The target is a MerR family transcriptional regulator from Streptococcus, possibly a single domain of it.

Target sequence: MDKYTLQKHISLRIRYLRKQKKMTQWELNKKANLGINYIYNIENKNLNIKLETLEKIIIALEVAEAEFFNFLNQEADSEITKTFEQISELPISKRRKLLDAINLILETLEQ

Starting nanobody binder, numbered sequentially along the chain: QVQLQESGGGLVQAGGSLRLSCAASGSTVSDDDTTWYRQAPGKQREWVATMSTSGKTHYASSVEGRFTLSRDNAKNTVYLQMNSLKPEDTAVYYCNLDGLLKDYWGQGTQVTVSS

The two are predicted to dock like this:
């Protein structure tokens, strides 16, 4: 069962990839040539996203469209959810290092 | 776990200065981007300034040249120095950490600038 709308999944994917690329919301906003607060509103509010705007964001994130939508090919996985919950309970410095390492592994696997 | 506490607000005359503080616990301020937002009564929350993890700063055009971000890692605190304050700067100022999985918010501190 899908817990989130497509719009919510897209907003979470934008946040994930933005953080992986080490971009602030402001930097992604600027790079995608969007109005001020647009990325903030996507990630934190129920903002309706036009396809043209999503395309600008994907381009600014410098990922292929297939890679951006890769989350649509994954089943909901309670083990992944449990792992993220366990990671969130670590001290912030350890949590960041672990998540950075996981993200680097994921980037390597995409090649 | 992550908690943010803003302080330093108050009542000040136009042309005056205030320094806001955002003290973090449960996180390290240099590990996440820190953003100040403000919200005047009846208005939408407005972006004010952002400090990246590397220390780069960005400001809204309405405050550029008057507001300055700084960070004290030993105190785990980010500061917003607000100079040449105008009545239009009157708002509740919120500190935000751009965490890995979600944003974290403080409860806000009131800044009132009288003419």
């Amino acid at each position: 069962m899908d817990k989130y709308t497509l719009q919510k999944h897209i907003s979470l994917r934008i946040r994930y990839l933005r953080k992986q690329k080490k971009m602030t919301q402001w930097e992604l906003n600027k790079k995608a040539n969007l109005g001020i607060n647009y990325i903030y509103n996507i990630e934190n509010k129920n903002l309706n996203i036009k396809l043209e705007t999503l395309e600008k964001i994907i381009i600014a994130l410098e990922v292929a469209e297939a890679e951006f939508f890769n989350f649509l090919n994954q089943e909901a996985d309670s083990e992944i959810t449990k792992t993220f919950e366990q990671i969130s309970e670590l001290p912030i410095s350890k949590r960041r290092k672990l998540l950075d390492a996981i993200n680097l592994i994921l980037e390597t696997l995409e090649q | 776990q992550v908690q943010l506490q803003e302080s330093g607000g108050g009542l000040v005359q136009a042309g005056g200065s205030l320094r806001l503080s955002c003290a973090a616990s449960g996180s390290t301020v240099s590990d996440d981007d820190t953003t100040w937002y403000r919200q005047a009564p009846g208005k939408q929350r407005e972006w004010v300034a952002t400090m990246s993890t590397s220390g780069k700063t960005h400001y809204a055009s309405s405050v550029e040249g008057r507001f300055t971000l700084s960070r004290d890692n030993a105190k785990n605190t980010v500061y917003l120095q607000m100079n040449s304050l105008k009545p239009e700067d009157t708002a509740v100022y919120y500190c935000n950490l751009d965490g890995l999985l979600k944003d974290y918010w403080g409860q806000g501190t009131q800044v009132t600038v009288s003419s």

However plausible they seem, the structures and binding effects described here are computed predictions, not measurements.

What happens when the binder changes from S to F at position 52, in CDR2, and from L to G at position 101, in CDR3?

Prediction: Computed binding goes down, so the starting design remains the incumbent, the best design so far and the parent of the next variant. S52 only grazes the target's T24, and L101 its R15. The variant cannot be placed reliably on the target, so neither the added ring nor the lost leucine can be singled out.

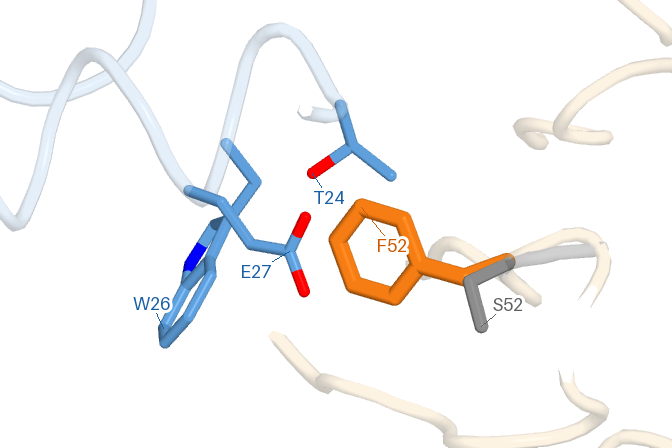
S to F at position 52, overlaid on the earlier pose, with the old side chain gray, the new one orange and target residues T24, W26 and E27 blue. In every panel, a dashed line is a polar contact in that particular model; the text goes by what most predictions agree on, which may be fewer bonds.

How does the binder fare with T to S at position 50, in CDR2, and Y to W at position 104, in CDR3?

Prediction: With this pair, computed binding goes down. T50 rests against the target's T24, while Y104 has no lasting contact. Serine lacks threonine's methyl group and may fit less snugly, but the variant's pose is uncertain and either substitution could be responsible.

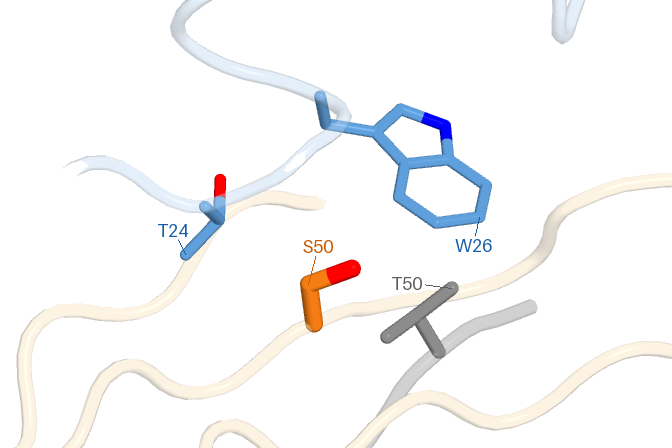
T to S at position 50, with target residues T24 and W26.

What about S to T at position 52 together with Y to S at position 104?

Prediction: Computed binding goes down again. Of the two original residues, only S52 has even a light contact, with the target's T24. No dependable pose emerges for the variant, and the contacts leave the loss unexplained.

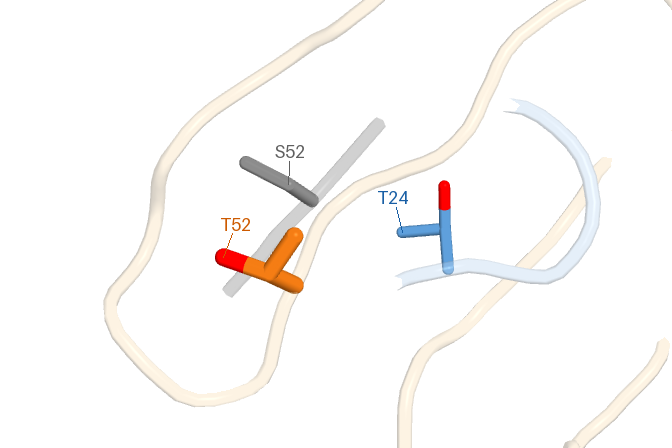
S to T at position 52, with target residue T24.

What follows from S to T at position 27, in CDR1, and D to N at position 103, in CDR3?

Prediction: Computed binding holds about level, and the incumbent stays. S27 has no regular partner, but D103 forms a salt bridge with the target's R15 and lies against its N44, with a hydrogen bond. Asparagine gives up the charge while keeping a similar size and polarity, which may be why it is tolerated. The pose is too uncertain to show which contacts survive.

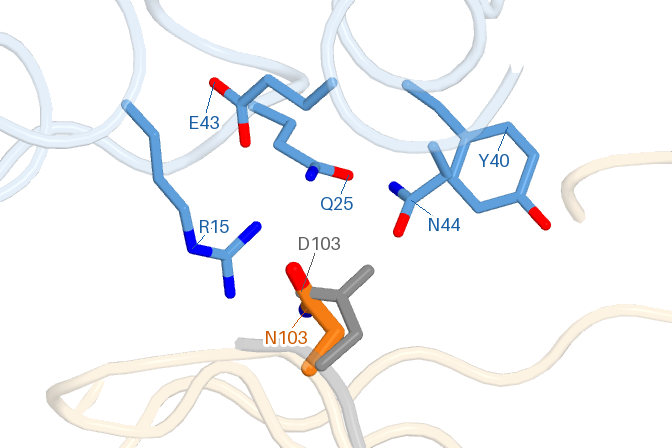
D to N at position 103, overlaid on the earlier pose, with target residues including R15 and N44.

What is the effect of T to M at position 28, in CDR1, with D to Y at position 98, in CDR3?

Prediction: Here computed binding goes down. T28 makes no consistent contact, whereas D98 forms salt bridges with the target's R15, R18 and K19, plus a backbone hydrogen bond to K19. An acid suits this basic patch, even with the target's E43 nearby. Trading it for a large neutral ring is the likelier cause, though the substitutions come together and the new pose is unresolved.

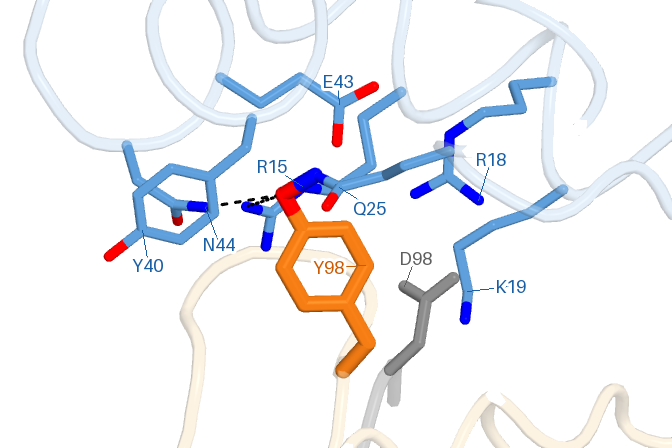
D to Y at position 98, with target residues including R15, R18, K19 and E43.

What does L to F at position 101 do alone?

Prediction: Computed binding is essentially unchanged, and leucine stays. Both side chains merely brush the target's R15, so the ring appears to find no extra surface to cover.

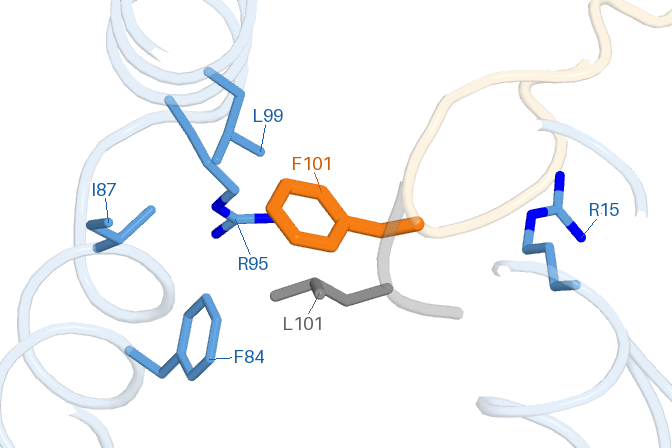
L to F at position 101, with target residues including R15, F84 and I87.

How does a variant with G to I at position 26, in CDR1, and D to W at position 103 compare?

Prediction: Its computed binding goes down. G26 has no stable contact, while tryptophan cannot reproduce the salt bridge from D103 to the target's R15. Its bulk may also crowd the target's N44, but without a trustworthy pose that is an inference, and position 26 could contribute.

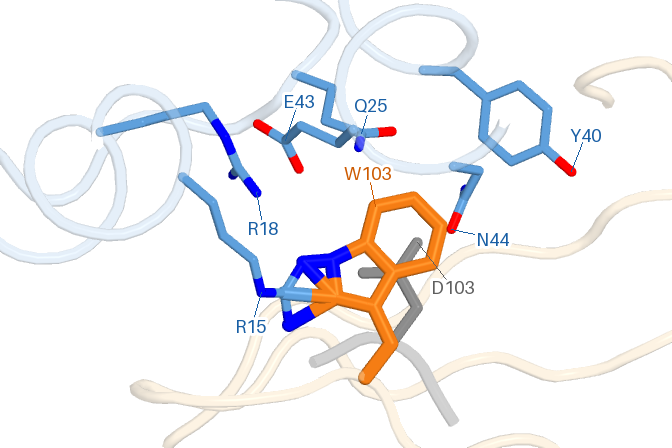
D to W at position 103, with target residues including R15, Y40 and N44.

What comes of G to S at position 26 and L to I at position 101?

Prediction: Computed binding stays about the same, and neither substitution is kept. G26 does not engage the target, and L101 only skims its R15. Modest changes at such peripheral sites plausibly matter little, although the variant's placement is uncertain.

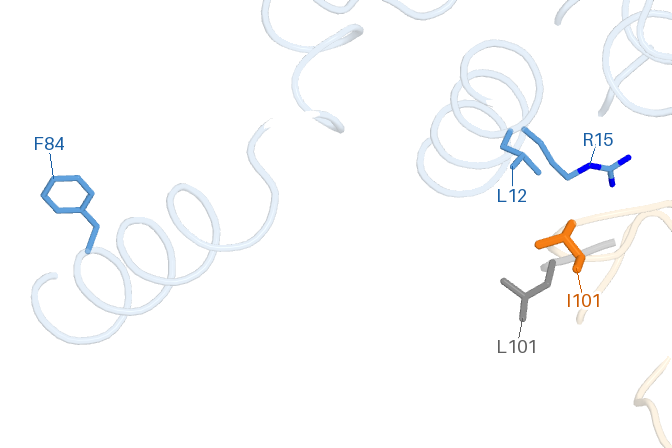
L to I at position 101, with target residues L12, R15 and F84.

What happens with D to Q at position 31, in CDR1?

Prediction: Computed binding hardly moves, leaving the incumbent in place. D31 has no persistent partner, and the longer, neutral glutamine just reaches the target's R96. The charge here seems dispensable.

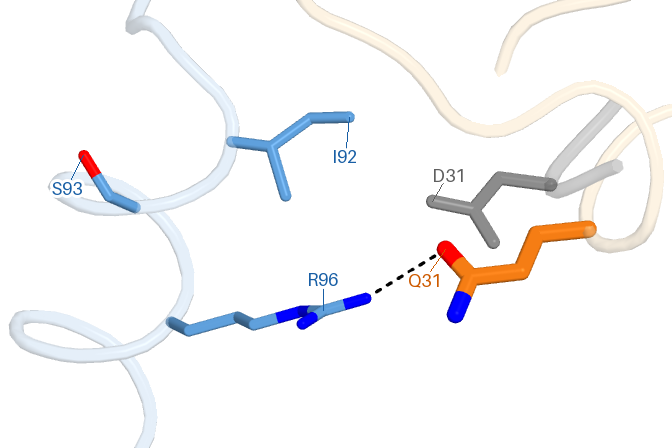
D to Q at position 31, with target residues I92, S93 and R96.

How does D to Y at position 103 fare by itself?

Prediction: Computed binding goes down, and this time the substitution is isolated. Tyrosine replaces the residue that engages the target's R15 and N44, and no reliable pose results. Since the asparagine variant holds level, aromatic bulk looks a better explanation than loss of charge alone.

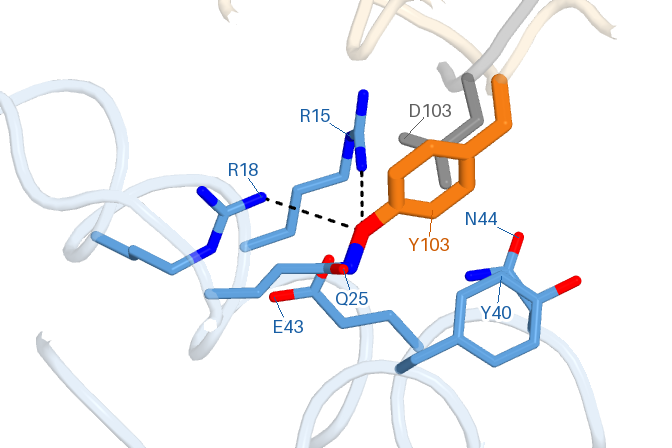
D to Y at position 103, with target residues including R15, Y40 and N44.

What do S to Q at position 54 and K to R at position 56, both in CDR2, do together?

Prediction: Computed binding goes up by a wide margin, and this variant becomes the incumbent. S54 has no lasting contact, but the longer Q54 lies against the target's K22. R56 preserves lysine's salt bridge with the target's E27 and adds a hydrogen bond to the backbone of K22. Arginine's broad guanidinium group can serve several partners at once, which plausibly helps, but the gain belongs to the pair.

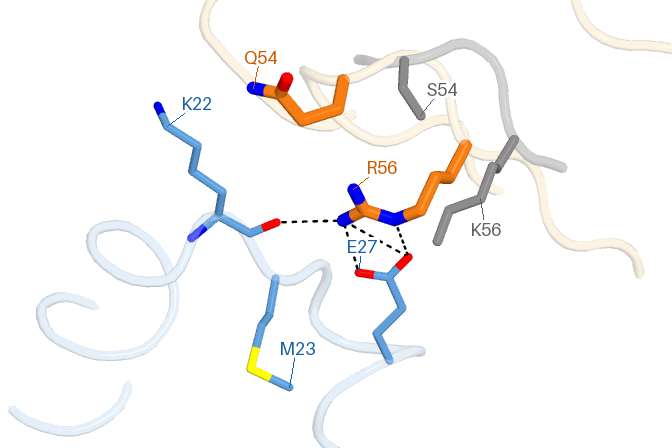
K to R at position 56 and S to Q at position 54, with target residues K22, M23 and E27.

What results from R to K at position 56 combined with L to F at position 100, in CDR3?

Prediction: Against the new incumbent, computed binding goes down. K56 still pairs with the target's E27, but the hydrogen bond to its K22 backbone disappears, as does the packing of the binder's Q54 against K22. F100 leans on the target's Y16, in place of L100's backbone hydrogen bond to its R15. This suggests that arginine helps seat Q54, though phenylalanine may carry its own cost.

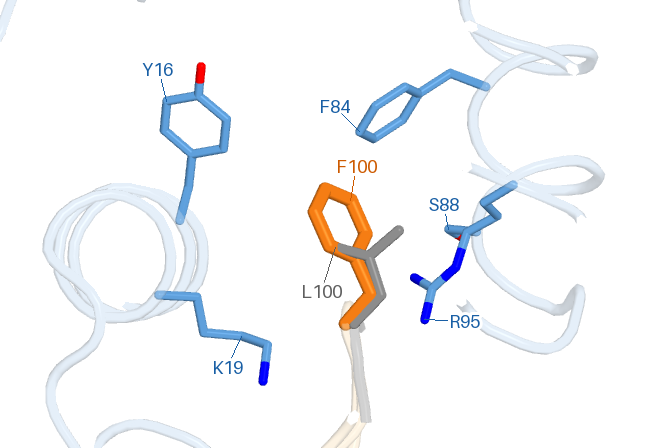
L to F at position 100, with the old binder overlaid on the new pose and target residues including Y16 and K19.

How about T to S at position 28 with L to T at position 100?

Prediction: Computed binding goes up, and both substitutions join the incumbent. Position 28 has no regular contact before or after. The smaller, more polar T100 only brushes the target's R15 and K19, whereas L100 makes a backbone hydrogen bond to R15. These contacts do not explain the gain, and neither substitution is tested alone.

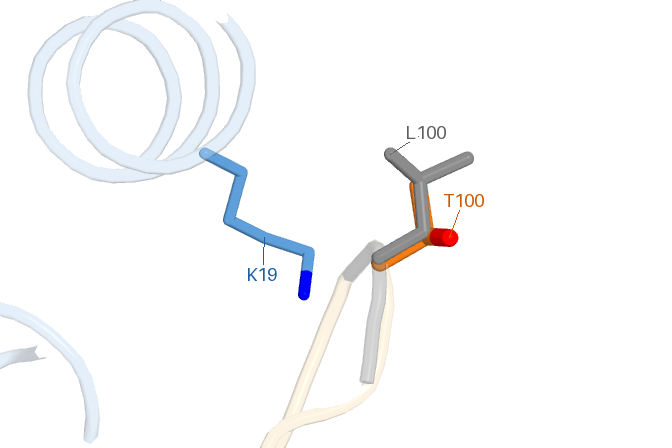
L to T at position 100, with target residue K19.

What does L to F at position 101 do next to the binder's T100?

Prediction: Computed binding remains about level, so leucine is retained. Either residue makes only glancing contact with the target's L12 and R15. The binder's D103 gains packing against the target's Y40, to no evident benefit.

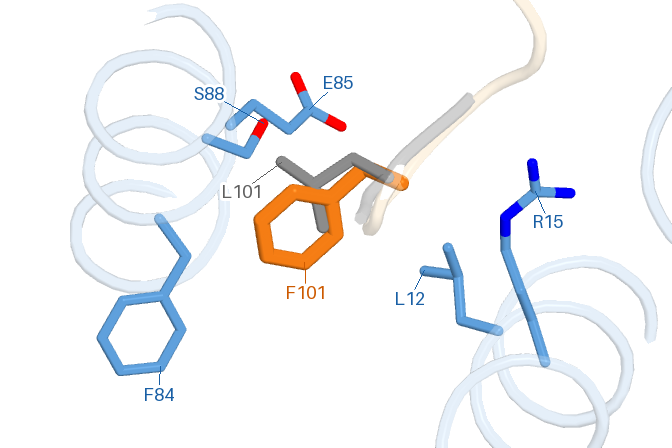
L to F at position 101, with the old binder overlaid on the new pose and target residues including L12, R15 and F84.

What is the effect of G to D at position 99, in CDR3?

Prediction: Computed binding goes down. Aspartate keeps glycine's backbone hydrogen bond to the target's R15 but gains no salt bridge, despite the basic surroundings. The contacts show no cause for the drop; perhaps the loop needs glycine's flexibility, or another acid beside the binder's D98 is unfavorable.

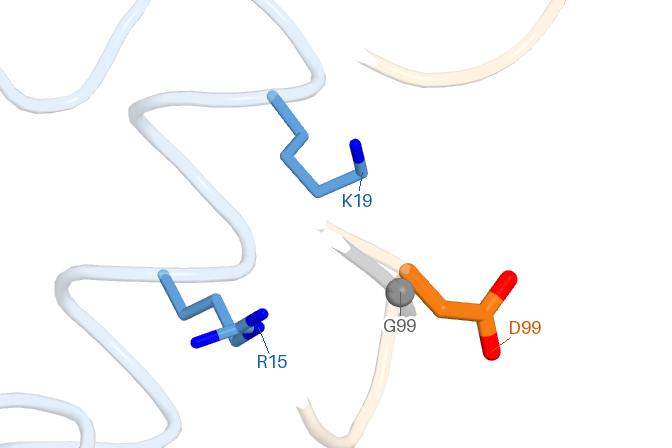
G to D at position 99, with target residues R15 and K19.

What happens with D to N at position 33, in CDR1, and H to F at position 58, in CDR2?

Prediction: Computed binding shows little change, and the incumbent stands. N33 still sits against the target's T24 but exchanges a salt bridge with its R18 for a hydrogen bond to its M23 backbone. F58 keeps histidine's packing against the target's W26 and E27 but cannot hydrogen-bond to E27.

Elsewhere, the binder's D103 gains a hydrogen bond to the target's Q25 and packing against its Y40, while nearing its like-charged E43. The binder's K102 loses a backbone hydrogen bond to the target's R15. Gains and losses may cancel.

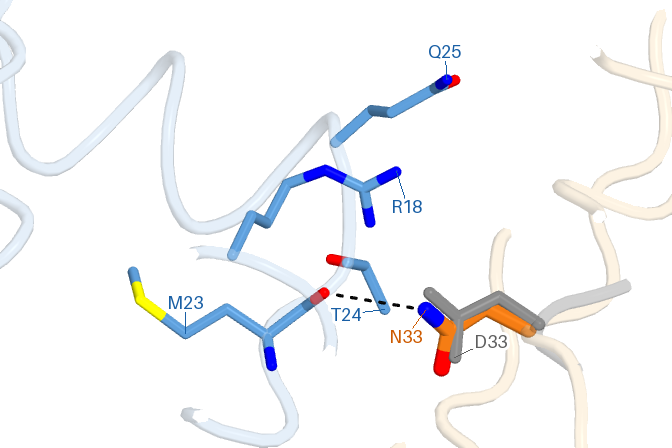
D to N at position 33, with target residues R18, M23, T24 and Q25.

How does the binder respond to R to N at position 56 and D to R at position 103?

Prediction: Computed binding goes down steeply. The short, neutral N56 cannot form arginine's salt bridge with the target's E27, and R103 puts a positive charge where aspartate pairs with the target's R15. Breaking charge matches in both loops is a likely cause, although the variant has no credible pose to inspect.

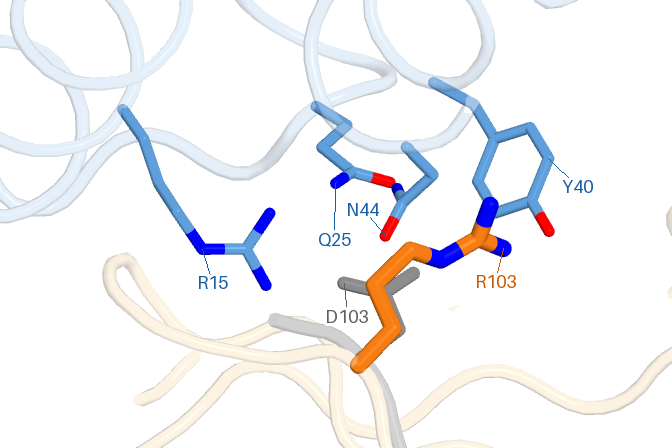
D to R at position 103, overlaid on the earlier pose, with target residues R15, Q25, Y40 and N44.

What does D to N at position 33 do on its own?

Prediction: Computed binding goes up, making this variant the incumbent. N33 again trades the salt bridge with the target's R18 for a hydrogen bond to its M23 backbone, and the same shifts recur at the binder's D103 and K102. An amide can donate a hydrogen bond to a backbone carbonyl, as a charged aspartate cannot, which may explain the advantage. Comparison with the variant also carrying F58 suggests that phenylalanine cancels this gain, perhaps by removing the hydrogen bond to the target's E27.

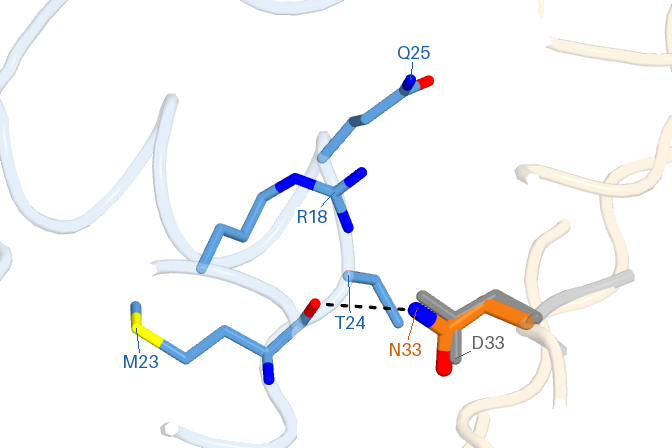
D to N at position 33, with target residues R18, M23, T24 and Q25.

What comes of R to Y at position 56 with D to T at position 98?

Prediction: Computed binding goes down sharply, and the incumbent is kept. R56 engages the target's E27 and K22 backbone, while D98 forms salt bridges with its R18 and K19. Neutral replacements cannot sustain those charge pairs, which probably accounts for the fall. The new pose is unreliable, and each substitution's share is unknown.

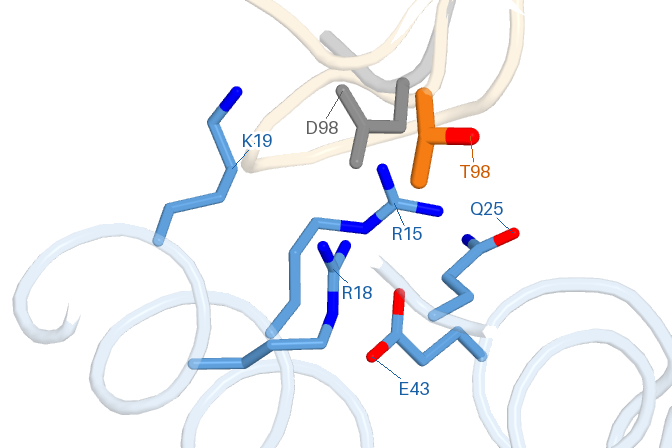
D to T at position 98, overlaid on the earlier pose, with target residues including R15, R18 and K19.

Which design comes out best overall?

It carries T to S at position 28, D to N at position 33, S to Q at position 54, K to R at position 56 and L to T at position 100. Its computed binding is far better than the starting design's, and its interface is predicted with moderate confidence.

Final sequence: QVQLQESGGGLVQAGGSLRLSCAASGSSVSDDNTTWYRQAPGKQREWVATMSTQGRTHYASSVEGRFTLSRDNAKNTVYLQMNSLKPEDTAVYYCNLDGTLKDYWGQGTQVTVSS

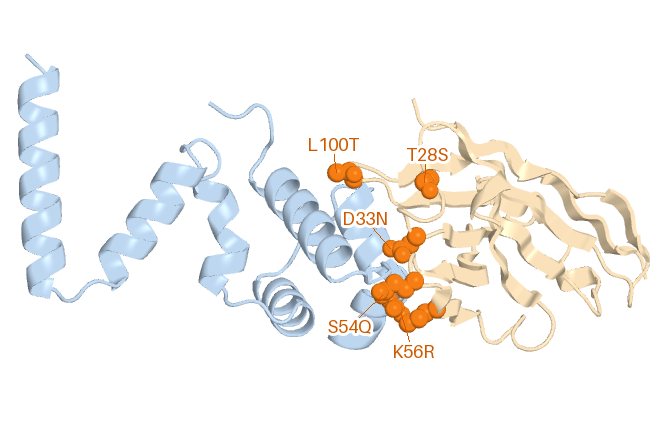
The whole final complex, with the target pale blue, the binder pale orange and side chains that differ from the start as orange spheres.

What does this target want from a binder?

The predictions favor compact acidic residues facing the target's basic helix: the binder's D98 pairs with target R18 and K19, D32 with target K19, and D103 with target R15. D103 also hydrogen-bonds to the target's Q25 and N44, and asparagine appears tolerable there. Glycine is preferred to aspartate at binder position 99, and T100 is favored together with S28.

Along the target's stretch from K22 to E27, they favor hydrogen-bond donors: an amide at binder position 33 for the M23 backbone, arginine at 56 for E27 and the K22 backbone, and probably histidine at 58 for E27. The binder's Q54 and T50 add packing against the target's K22 and T24, respectively. In the binder's framework, W47 meets the target's W26, while R45 and W105 meet its Y40, though no variant tests these positions.

The predictions argue against aromatic bulk at binder position 103 and, from paired substitutions only, against a positive charge there or replacing R56 or D98. More acid is not automatically better, as positions 33 and 99 show, and a larger hydrophobic side chain at position 101 brings no computed gain.